Sequence changes in a minibinder against an EthD domain-containing protein

The target is an EthD domain-containing protein from Achromobacter, and the binder is a minibinder of 63 residues.

Target sequence: MQDEIVYLLASQKDPVITAFRDHWNKHCDLWIQEMDAGQLSVATLTGNVMLSLRESLPIFLRAIPPKDRRAFNLAYRGMVIATFPDFYEQDESELDAIIARGKIRNDDEFHLIEFYFEQQQNIDPDSSASAALRQLMDDFEFREH

Starting binder sequence: MADEKTLKIFQLQAEYYKKSLASGKLSKSEAYKYRRNLRHLQLGVKIYKRAIENGEQPPPPFF

The two are predicted to dock like this:
């Protein structure tokens, strides 16, 4: 059921999803050609790929109608767990530890909280959970040292 | 096929992160970032391998 929702959404001819997939495939072609020609190192490729993936998350979520985002998130999570059963366990344990401690310690923790905050903002922006995550992020970003 | 190219890119990236983590040269902060990125790439590899083996269309790569 959850896998079916994710595959159904991915198979739909939504113009934004199609444009993203086409853009991504064009970049994969270009990256492989540049590597084969000795013009692109694996290190530079790594940076380019991770930047592109991080920037695409808001675009993809906005392509899903707001009323469907909760269902999509649940279906996507189900697919991930079916493929990699313990994928979320480390991230969720780290998330719980940050929330219990009440303080973000470093950039990796900030990025984890930020990712969760963005998902929560798409689902329920006015929740107390959203406000708590915002407070953690603000305390980290605006702390002087 | 386009999906096989995506899989190749993810595998190259995953190997880069694995080597970097094994090098012992990363700060604690860099190592945390690289482990999280590696887990996402490994997920992408598994999803795309499954899709290619089953003749299915995978979801668009990562968000």
């Amino acid at each position: 059921m959850q896998d079916e929702i994710v595959y159904l959404l991915a198979s739909q001819k939504d113009p934004v999803i199609t444009a993203f997939r086409d853009h991504w495939n064009k970049h994969c072609d270009l990256w492989i050609q540049e590597m084969d020609a000795g013009q692109l190192s694996v290190a530079t490729l790594t940076g380019n790929v991770m930047l592109s993936l991080r920037e695409s998350l808001p675009i993809f979520l906005r392509a899903i109608p707001p009323k469907d985002r909760r269902a999509f998130n649940l279906a996507y999570r189900g697919m991930v767990i079916a493929t990699f059963p313990d994928f979320y366990e480390q991230d969720e344990s780290e998330l719980d530890a940050i929330i219990a401690r009440g303080k973000i310690r470093n950039d990796d923790e900030f990025h984890l909280i930020e990712f969760y905050f963005e998902q929560q903002q798409n689902i329920d922006p006015d929740s107390s959970a959203s406000a708590a995550l915002r407070q953690l992020m603000d305390d980290f970003e605006f702390r002087e040292h | 096929m386009a999906d096989e190219k995506t899989l190749k890119i993810f595998q190259l990236q995953a190997e880069y992160y694995k080597k970097s983590l094994a090098s012992g040269k990363l700060s604690k902060s860099e190592a945390y970032k690289y482990r999280r990125n590696l887990r996402h790439l490994q997920l992408g590899v598994k999803i795309y391998k499954r899709a290619i083996e089953n003749g299915e269309q995978p979801p668009p790569p990562f968000f």

Every structure and outcome described here is a computer prediction, read from how a model rates the interface, and none of it has been measured.

The first step is L12V, in helix 1 of the starting design, which serves as the first parent (the best design so far). Computed for L12V: essentially unaltered binding to the target. Leu12 sits against the target's Met35, while Val12 touches the target's Val42 instead. One nonpolar side chain replaces another and still finds a nonpolar neighbor, which probably explains why so little changes. The mutation is not carried forward, and the starting design remains the parent.

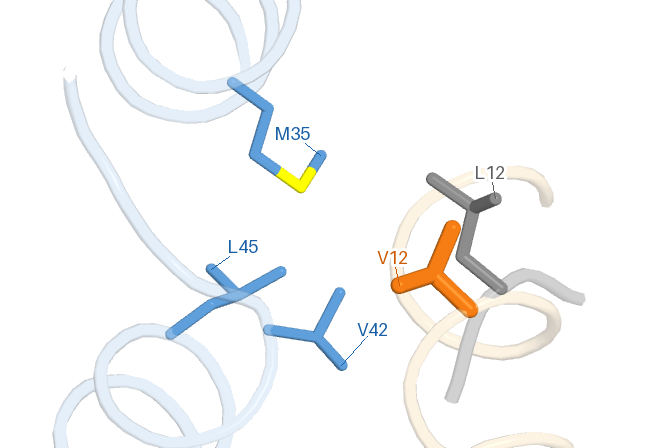
Close-up of L12V, with the old side chain in gray, the new one in orange and the target's Met35, Val42 and Leu45 in blue. Here and below, any dashes link polar atoms that lie close in one sampled model; the discussion ignores those that don't recur across predictions.

The next step is E53K, near the end of helix 2. With the parent as the baseline, E53K is predicted to raise affinity for the target, and plainly so. Neither Glu53 nor Lys53 has a steady contact with the target, so no local contact accounts for the gain. The mutation does swap a negative charge for a positive one, and the target carries more acidic than basic residues, so a general charge attraction is a reasonable inference, though no more than that. E53K is kept, and the design that carries it is the new parent.

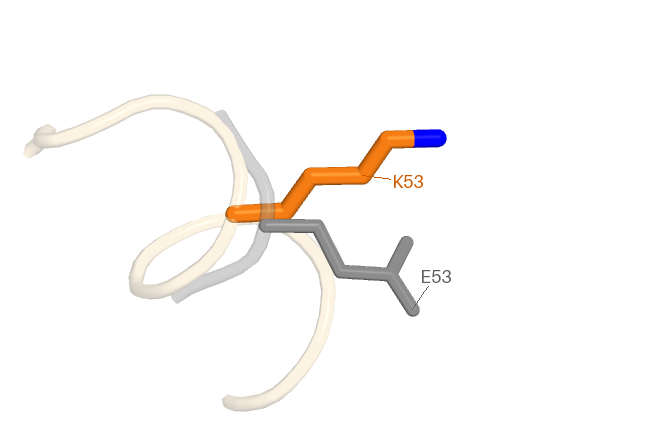
Close-up of E53K, where no target residue is close enough to be drawn.

K46M follows, also in helix 2. With K46M introduced, the predicted affinity of the binder for the target falls sharply. Yet Lys46 rests against the target's Phe84, and Met46 keeps that contact and adds Thr83. Elsewhere, the binder's Tyr32 gives up its packing against the target's Asp108 and hydrogen-bonds to Asp91, while the binder's Leu43 gains contact with Thr83. The contacts at position 46 therefore do not explain the fall. The loss of a positive charge facing an acidic target may contribute. The parent stays as it was, with Lys46.

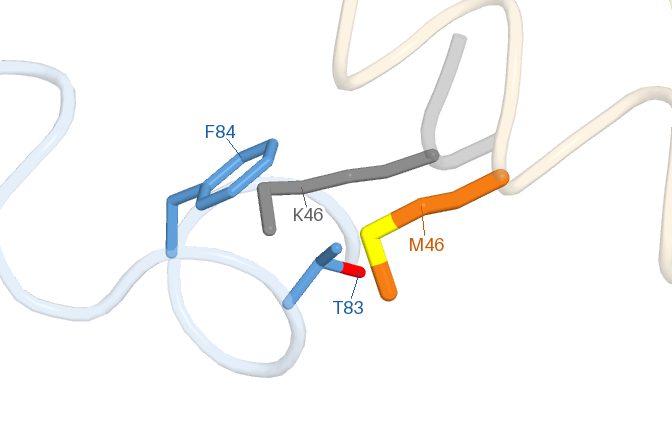
Close-up of K46M, with the target's Thr83 and Phe84.

R36K + L43I changes two helix 2 residues at once. The model says R36K + L43I weakens the interface with the target, a plain loss rather than a severe one. Arg36 forms a salt bridge with the target's Asp91, and Lys36 keeps it while also touching Phe87. Leu43 packs among the target's Val80, Phe84 and Phe87; Ile43 holds on to the first two but trades Phe87 for Thr83. Nearby, the binder's Tyr32 loses its hydrogen bond and packing to the target's Glu94, and its contact with Asp108, in exchange for Gln90 and a hydrogen bond to Asp91. The binder's Gln42 also comes to touch Phe84. Because the positive charge and its partner survive, the cause may lie in the reshaped leucine or in the shifted tyrosine, but the pair cannot be separated here. Neither mutation is kept.

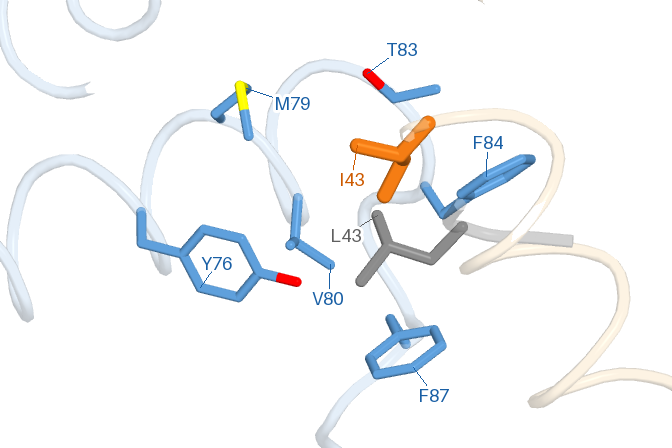
Close-up of L43I, with the target's Tyr76, Met79, Val80, Thr83, Phe84 and Phe87.

Y17V + Q57E pairs a mutation in helix 1 with one in the C-terminal loop. Variant Y17V + Q57E, scored against the target: a plain predicted gain in affinity. Tyr17 lies against the target's Thr46 and Met50, whereas the smaller Val17 makes only slight contact with Thr46. Gln57 already packs on the target's Arg21, and Glu57 keeps that contact and adds a salt bridge to it. The binder's Gln13 also reaches the target's Leu45, and its His40 reaches Phe115. An acid beside an arginine is a natural match, so the new salt bridge may well help, but the two mutations arrive together and neither can be given the credit alone. Both are carried into the new parent.

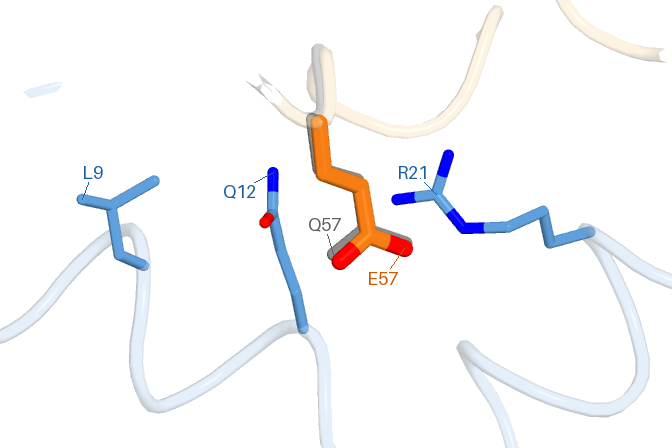
Close-up of Q57E, with the target's Gln12 and Arg21 among the residues drawn.

I47V trims a helix 2 side chain. For the I47V variant, binding to the target probably persists about unchanged. Ile47 packs on the target's Met79 and Thr83, and the shorter Val47 keeps only Thr83. The binder's His40 also loses Phe115, and its Pro59 loses Met79. The small cut in nonpolar bulk seems to be tolerated, perhaps because valine is still nonpolar. The parent keeps Ile47.

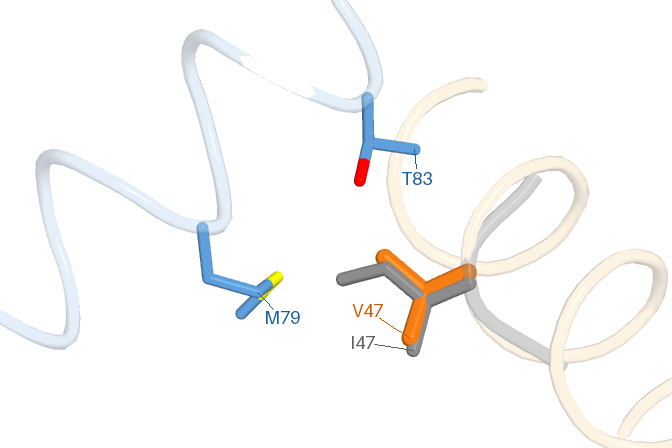
Close-up of I47V, with the target's Met79 and Thr83.

R36V returns to helix 2 and to a position already seen with lysine. Computed for R36V: far weaker binding to the target. Arg36 makes its salt bridge with the target's Asp91, and Val36 makes no steady contact with the target at all. The binder's Arg39 also loses Phe84, and its His40 loses Phe115. The likeliest reason is simple: valine has no charge to offer an aspartate. The mutation is dropped.

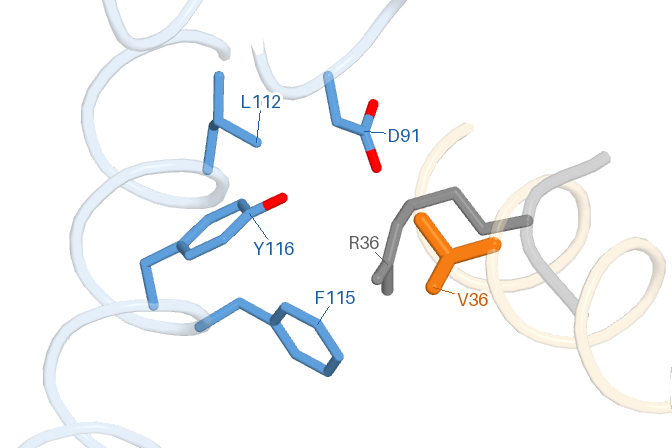
Close-up of R36V, with the target's Asp91, Leu112, Phe115 and Tyr116.

H40L is one helical turn further along. With the parent as the baseline, H40L is predicted to lower affinity for the target by a large margin. His40 packs on the target's Phe87 and Phe115, and Leu40 keeps only Phe87. The binder's Arg39 loses Phe84, and its Phe63 loses Tyr76. Losing Phe115 is not enough to explain the result, since I47V loses the same contact at no clear cost. Histidine is aromatic and polar where leucine is neither, and that difference may matter beside Phe87. The parent keeps His40.

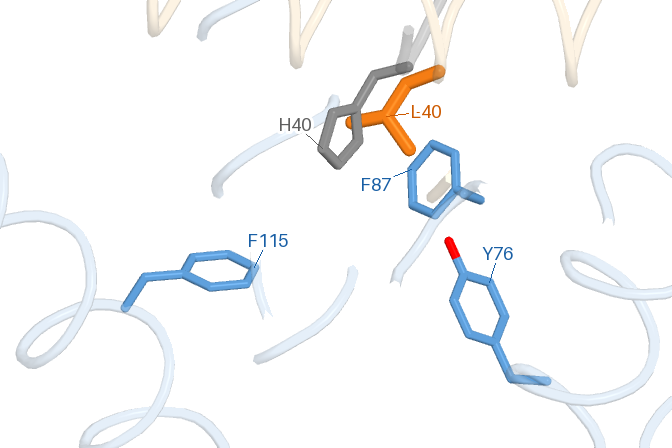
Close-up of H40L, with the target's Tyr76, Phe87 and Phe115.

I9V lies in helix 1. With I9V introduced, the predicted affinity of the binder for the target holds roughly steady. Ile9 packs on the target's Cys28, Trp31 and Leu45, while Val9 touches Cys28 and Ile32. As at position 47, a slightly smaller nonpolar side chain appears to be acceptable in a nonpolar setting. The parent does not change.

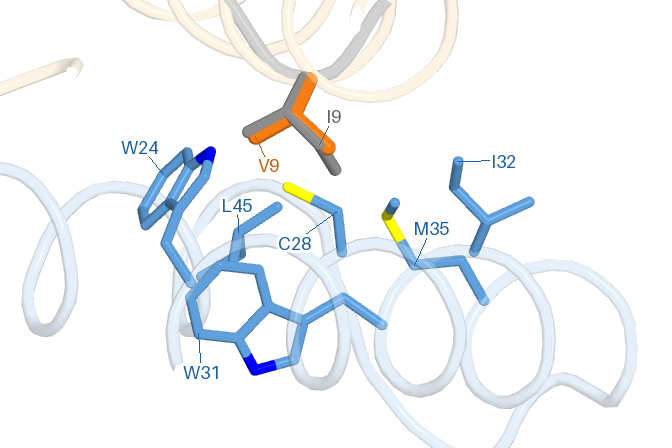
Close-up of I9V, with the target's Trp24, Cys28, Trp31, Ile32, Met35 and Leu45.

F62N comes in the C-terminal loop, next to the last residue. The model says F62N leaves the interface with the target about as it was. Phe62 packs on the target's Ser56, Leu57, Phe60 and Tyr76, and Asn62 keeps only Phe60. The binder's Gln13 also loses Leu45. Replacing a large aromatic ring with a small polar group would ordinarily be expected to cost something here, and the contacts do not show why it doesn't. Phe62 stays in the parent.

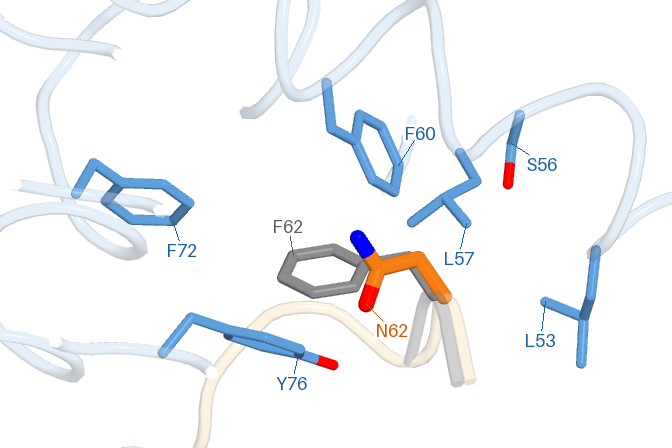
Close-up of F62N, with the target's Leu53, Ser56, Leu57, Phe60, Phe72 and Tyr76.

F62Y tests the same position with a closer relative. Variant F62Y, scored against the target: no clear change in predicted affinity. Tyr62 holds all four of the contacts that Phe62 makes, and elsewhere the binder's Lys33 gains a salt bridge with the target's Asp108. The aromatic ring is retained, which fits the flat result, and the extra salt bridge brings no visible benefit. The parent again keeps Phe62.

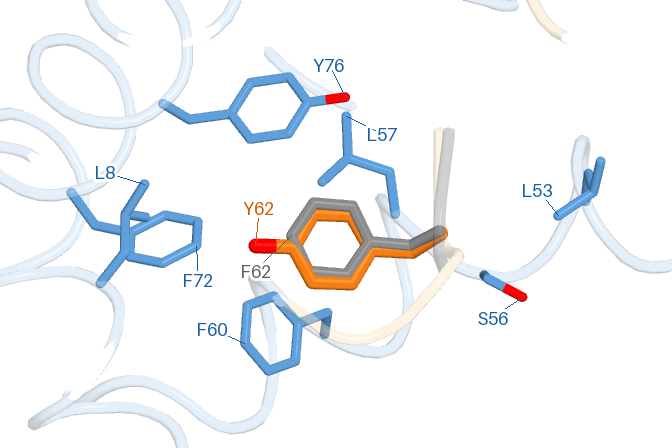
Close-up of F62Y, with the target's Leu53, Ser56, Leu57, Phe60, Phe72 and Tyr76 among the residues drawn.

R39I goes back to helix 2. For the R39I variant, binding to the target probably deteriorates badly. Arg39 does several jobs in the parent: it packs on the target's Phe84 and Phe87, its side chain hydrogen-bonds to the backbone of Phe87, and it forms a salt bridge with Asp91. Ile39 has only packing to offer, against Val80 and Phe84. The whole binder also shifts on the target, and its Tyr32 loses Glu94. An uncharged side chain cannot replace the lost polar contacts, which is the probable reason for the fall, although the shift blurs the comparison. Arg39 remains.

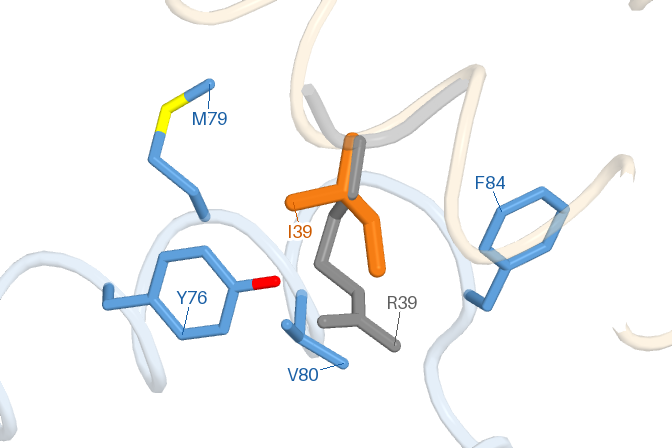
Close-up of R39I, with the old binder laid onto the new pose and the target's Tyr76, Met79, Val80 and Phe84.

Y16E puts an acid into helix 1. Computed for Y16E: nearly unaltered binding to the target. Tyr16 packs on the target's Val42, Ala43 and Thr46, and Glu16 keeps the first two. The binder's Gln13 loses Leu45, and its His40 loses Phe115. A negative charge beside valine and alanine looks like a poor match on paper, and the contacts do not explain why it is tolerated. The parent keeps Tyr16.

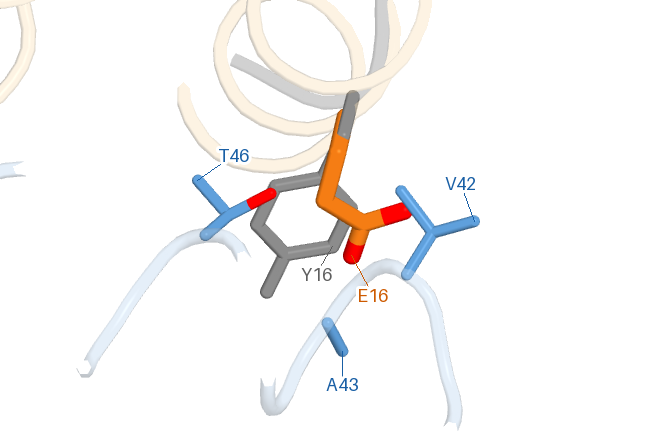
Close-up of Y16E, with the target's Val42, Ala43 and Thr46.

L43Q revisits a helix 2 position, this time on its own. With the parent as the baseline, L43Q is predicted to lower affinity for the target greatly. Leu43 packs on the target's Val80, Phe84 and Phe87, and Gln43 loses Val80. Among the other changes, the binder's Tyr32 loses its packing on Glu94, while Pro60 gains a backbone hydrogen bond to Tyr76. A polar side chain is probably a poor fit among such nonpolar neighbors. Leu43 stays.

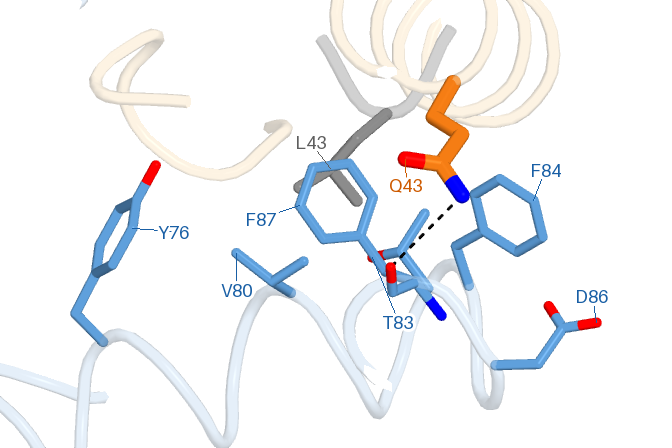
Close-up of L43Q, with the target's Tyr76, Val80, Thr83, Phe84, Asp86 and Phe87.

Q13G removes a side chain from the middle of helix 1. With Q13G introduced, the predicted affinity of the binder for the target rises plainly. Gln13 packs on the target's Leu45, Thr46 and Val49, and Gly13 has little more than a light touch on Thr46. The binder's Phe10 gains Val49, while Arg39 loses Phe84 and His40 loses Phe115. Counting contacts would not predict this gain, especially as glycine tends to loosen helices. One possible reading is that a polar side chain is no longer held against nonpolar residues, leaving Val49 to Phe10. Q13G is kept and defines the new parent.

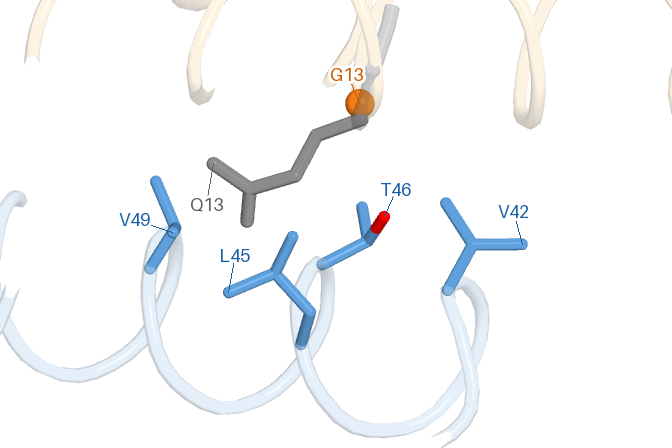
Close-up of Q13G, with the target's Val42, Leu45, Thr46 and Val49.

I9V + R36K joins two mutations that each appear in earlier steps. The model says I9V + R36K leaves the interface with the target about as strong as before. Ile9 packs on the target's Cys28, Trp31, Ile32 and Leu45, and Val9 loses only Leu45. Arg36 has a salt bridge with Asp91 and packs on Leu112; Lys36 keeps the salt bridge alone. The binder's Lys5 also gains packing on Asp29. The retained charge and the modest change in nonpolar size both fit a flat result. Neither mutation is carried forward.

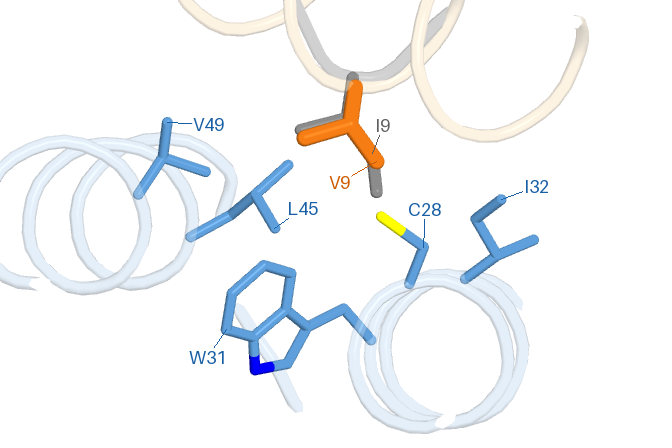
Close-up of I9V, with the target's Cys28, Trp31, Ile32, Leu45 and Val49.

The best design overall is therefore the parent of that last step, which carries E53K, Y17V, Q57E and Q13G. It is predicted to bind far better than the starting design.

Final binder sequence: MADEKTLKIFQLGAEYVKKSLASGKLSKSEAYKYRRNLRHLQLGVKIYKRAIKNGEEPPPPFF

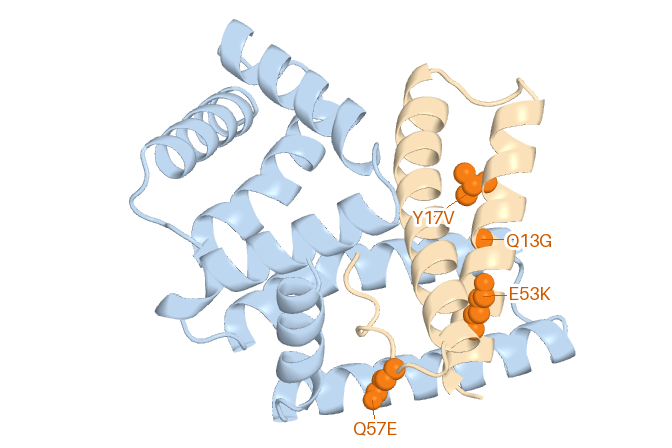
The whole final complex, with the target in pale blue, the binder in pale orange and the side chains that differ from the start as orange spheres.

For this target, the predictions favor a binder whose second helix carries the most demanding part of the interface. Position 36 needs a positive charge for the target's Asp91: valine fails there, while lysine appears acceptable when paired with I9V. Arginine suits position 39, where it can meet both Asp91 and Phe87, and histidine is favored over leucine at position 40. Position 43 calls for a nonpolar side chain against Val80, Phe84 and Phe87. Leucine is the best one tried, though isoleucine was tested only alongside R36K. Lysine is preferred to methionine at position 46, for reasons the contacts leave open.

Elsewhere, the predictions favor lysine over glutamate at position 53 and glycine over glutamine at position 13. Valine at 17 and glutamate at 57 help as a pair, with the acid well placed for the target's Arg21, but their separate shares are unknown. Positions 9, 12 and 47 tolerate valine, and positions 16 and 62 tolerate even a polar replacement, so changes like these offer little to gain. What to avoid is clearest in helix 2: taking away the positive charges at 36, 39 and 46, or placing a polar side chain at 43. The run also cautions against judging a mutation by its contacts alone, since Q13G gives up contacts and is still predicted to improve binding, while K46M adds one and is predicted to do much worse.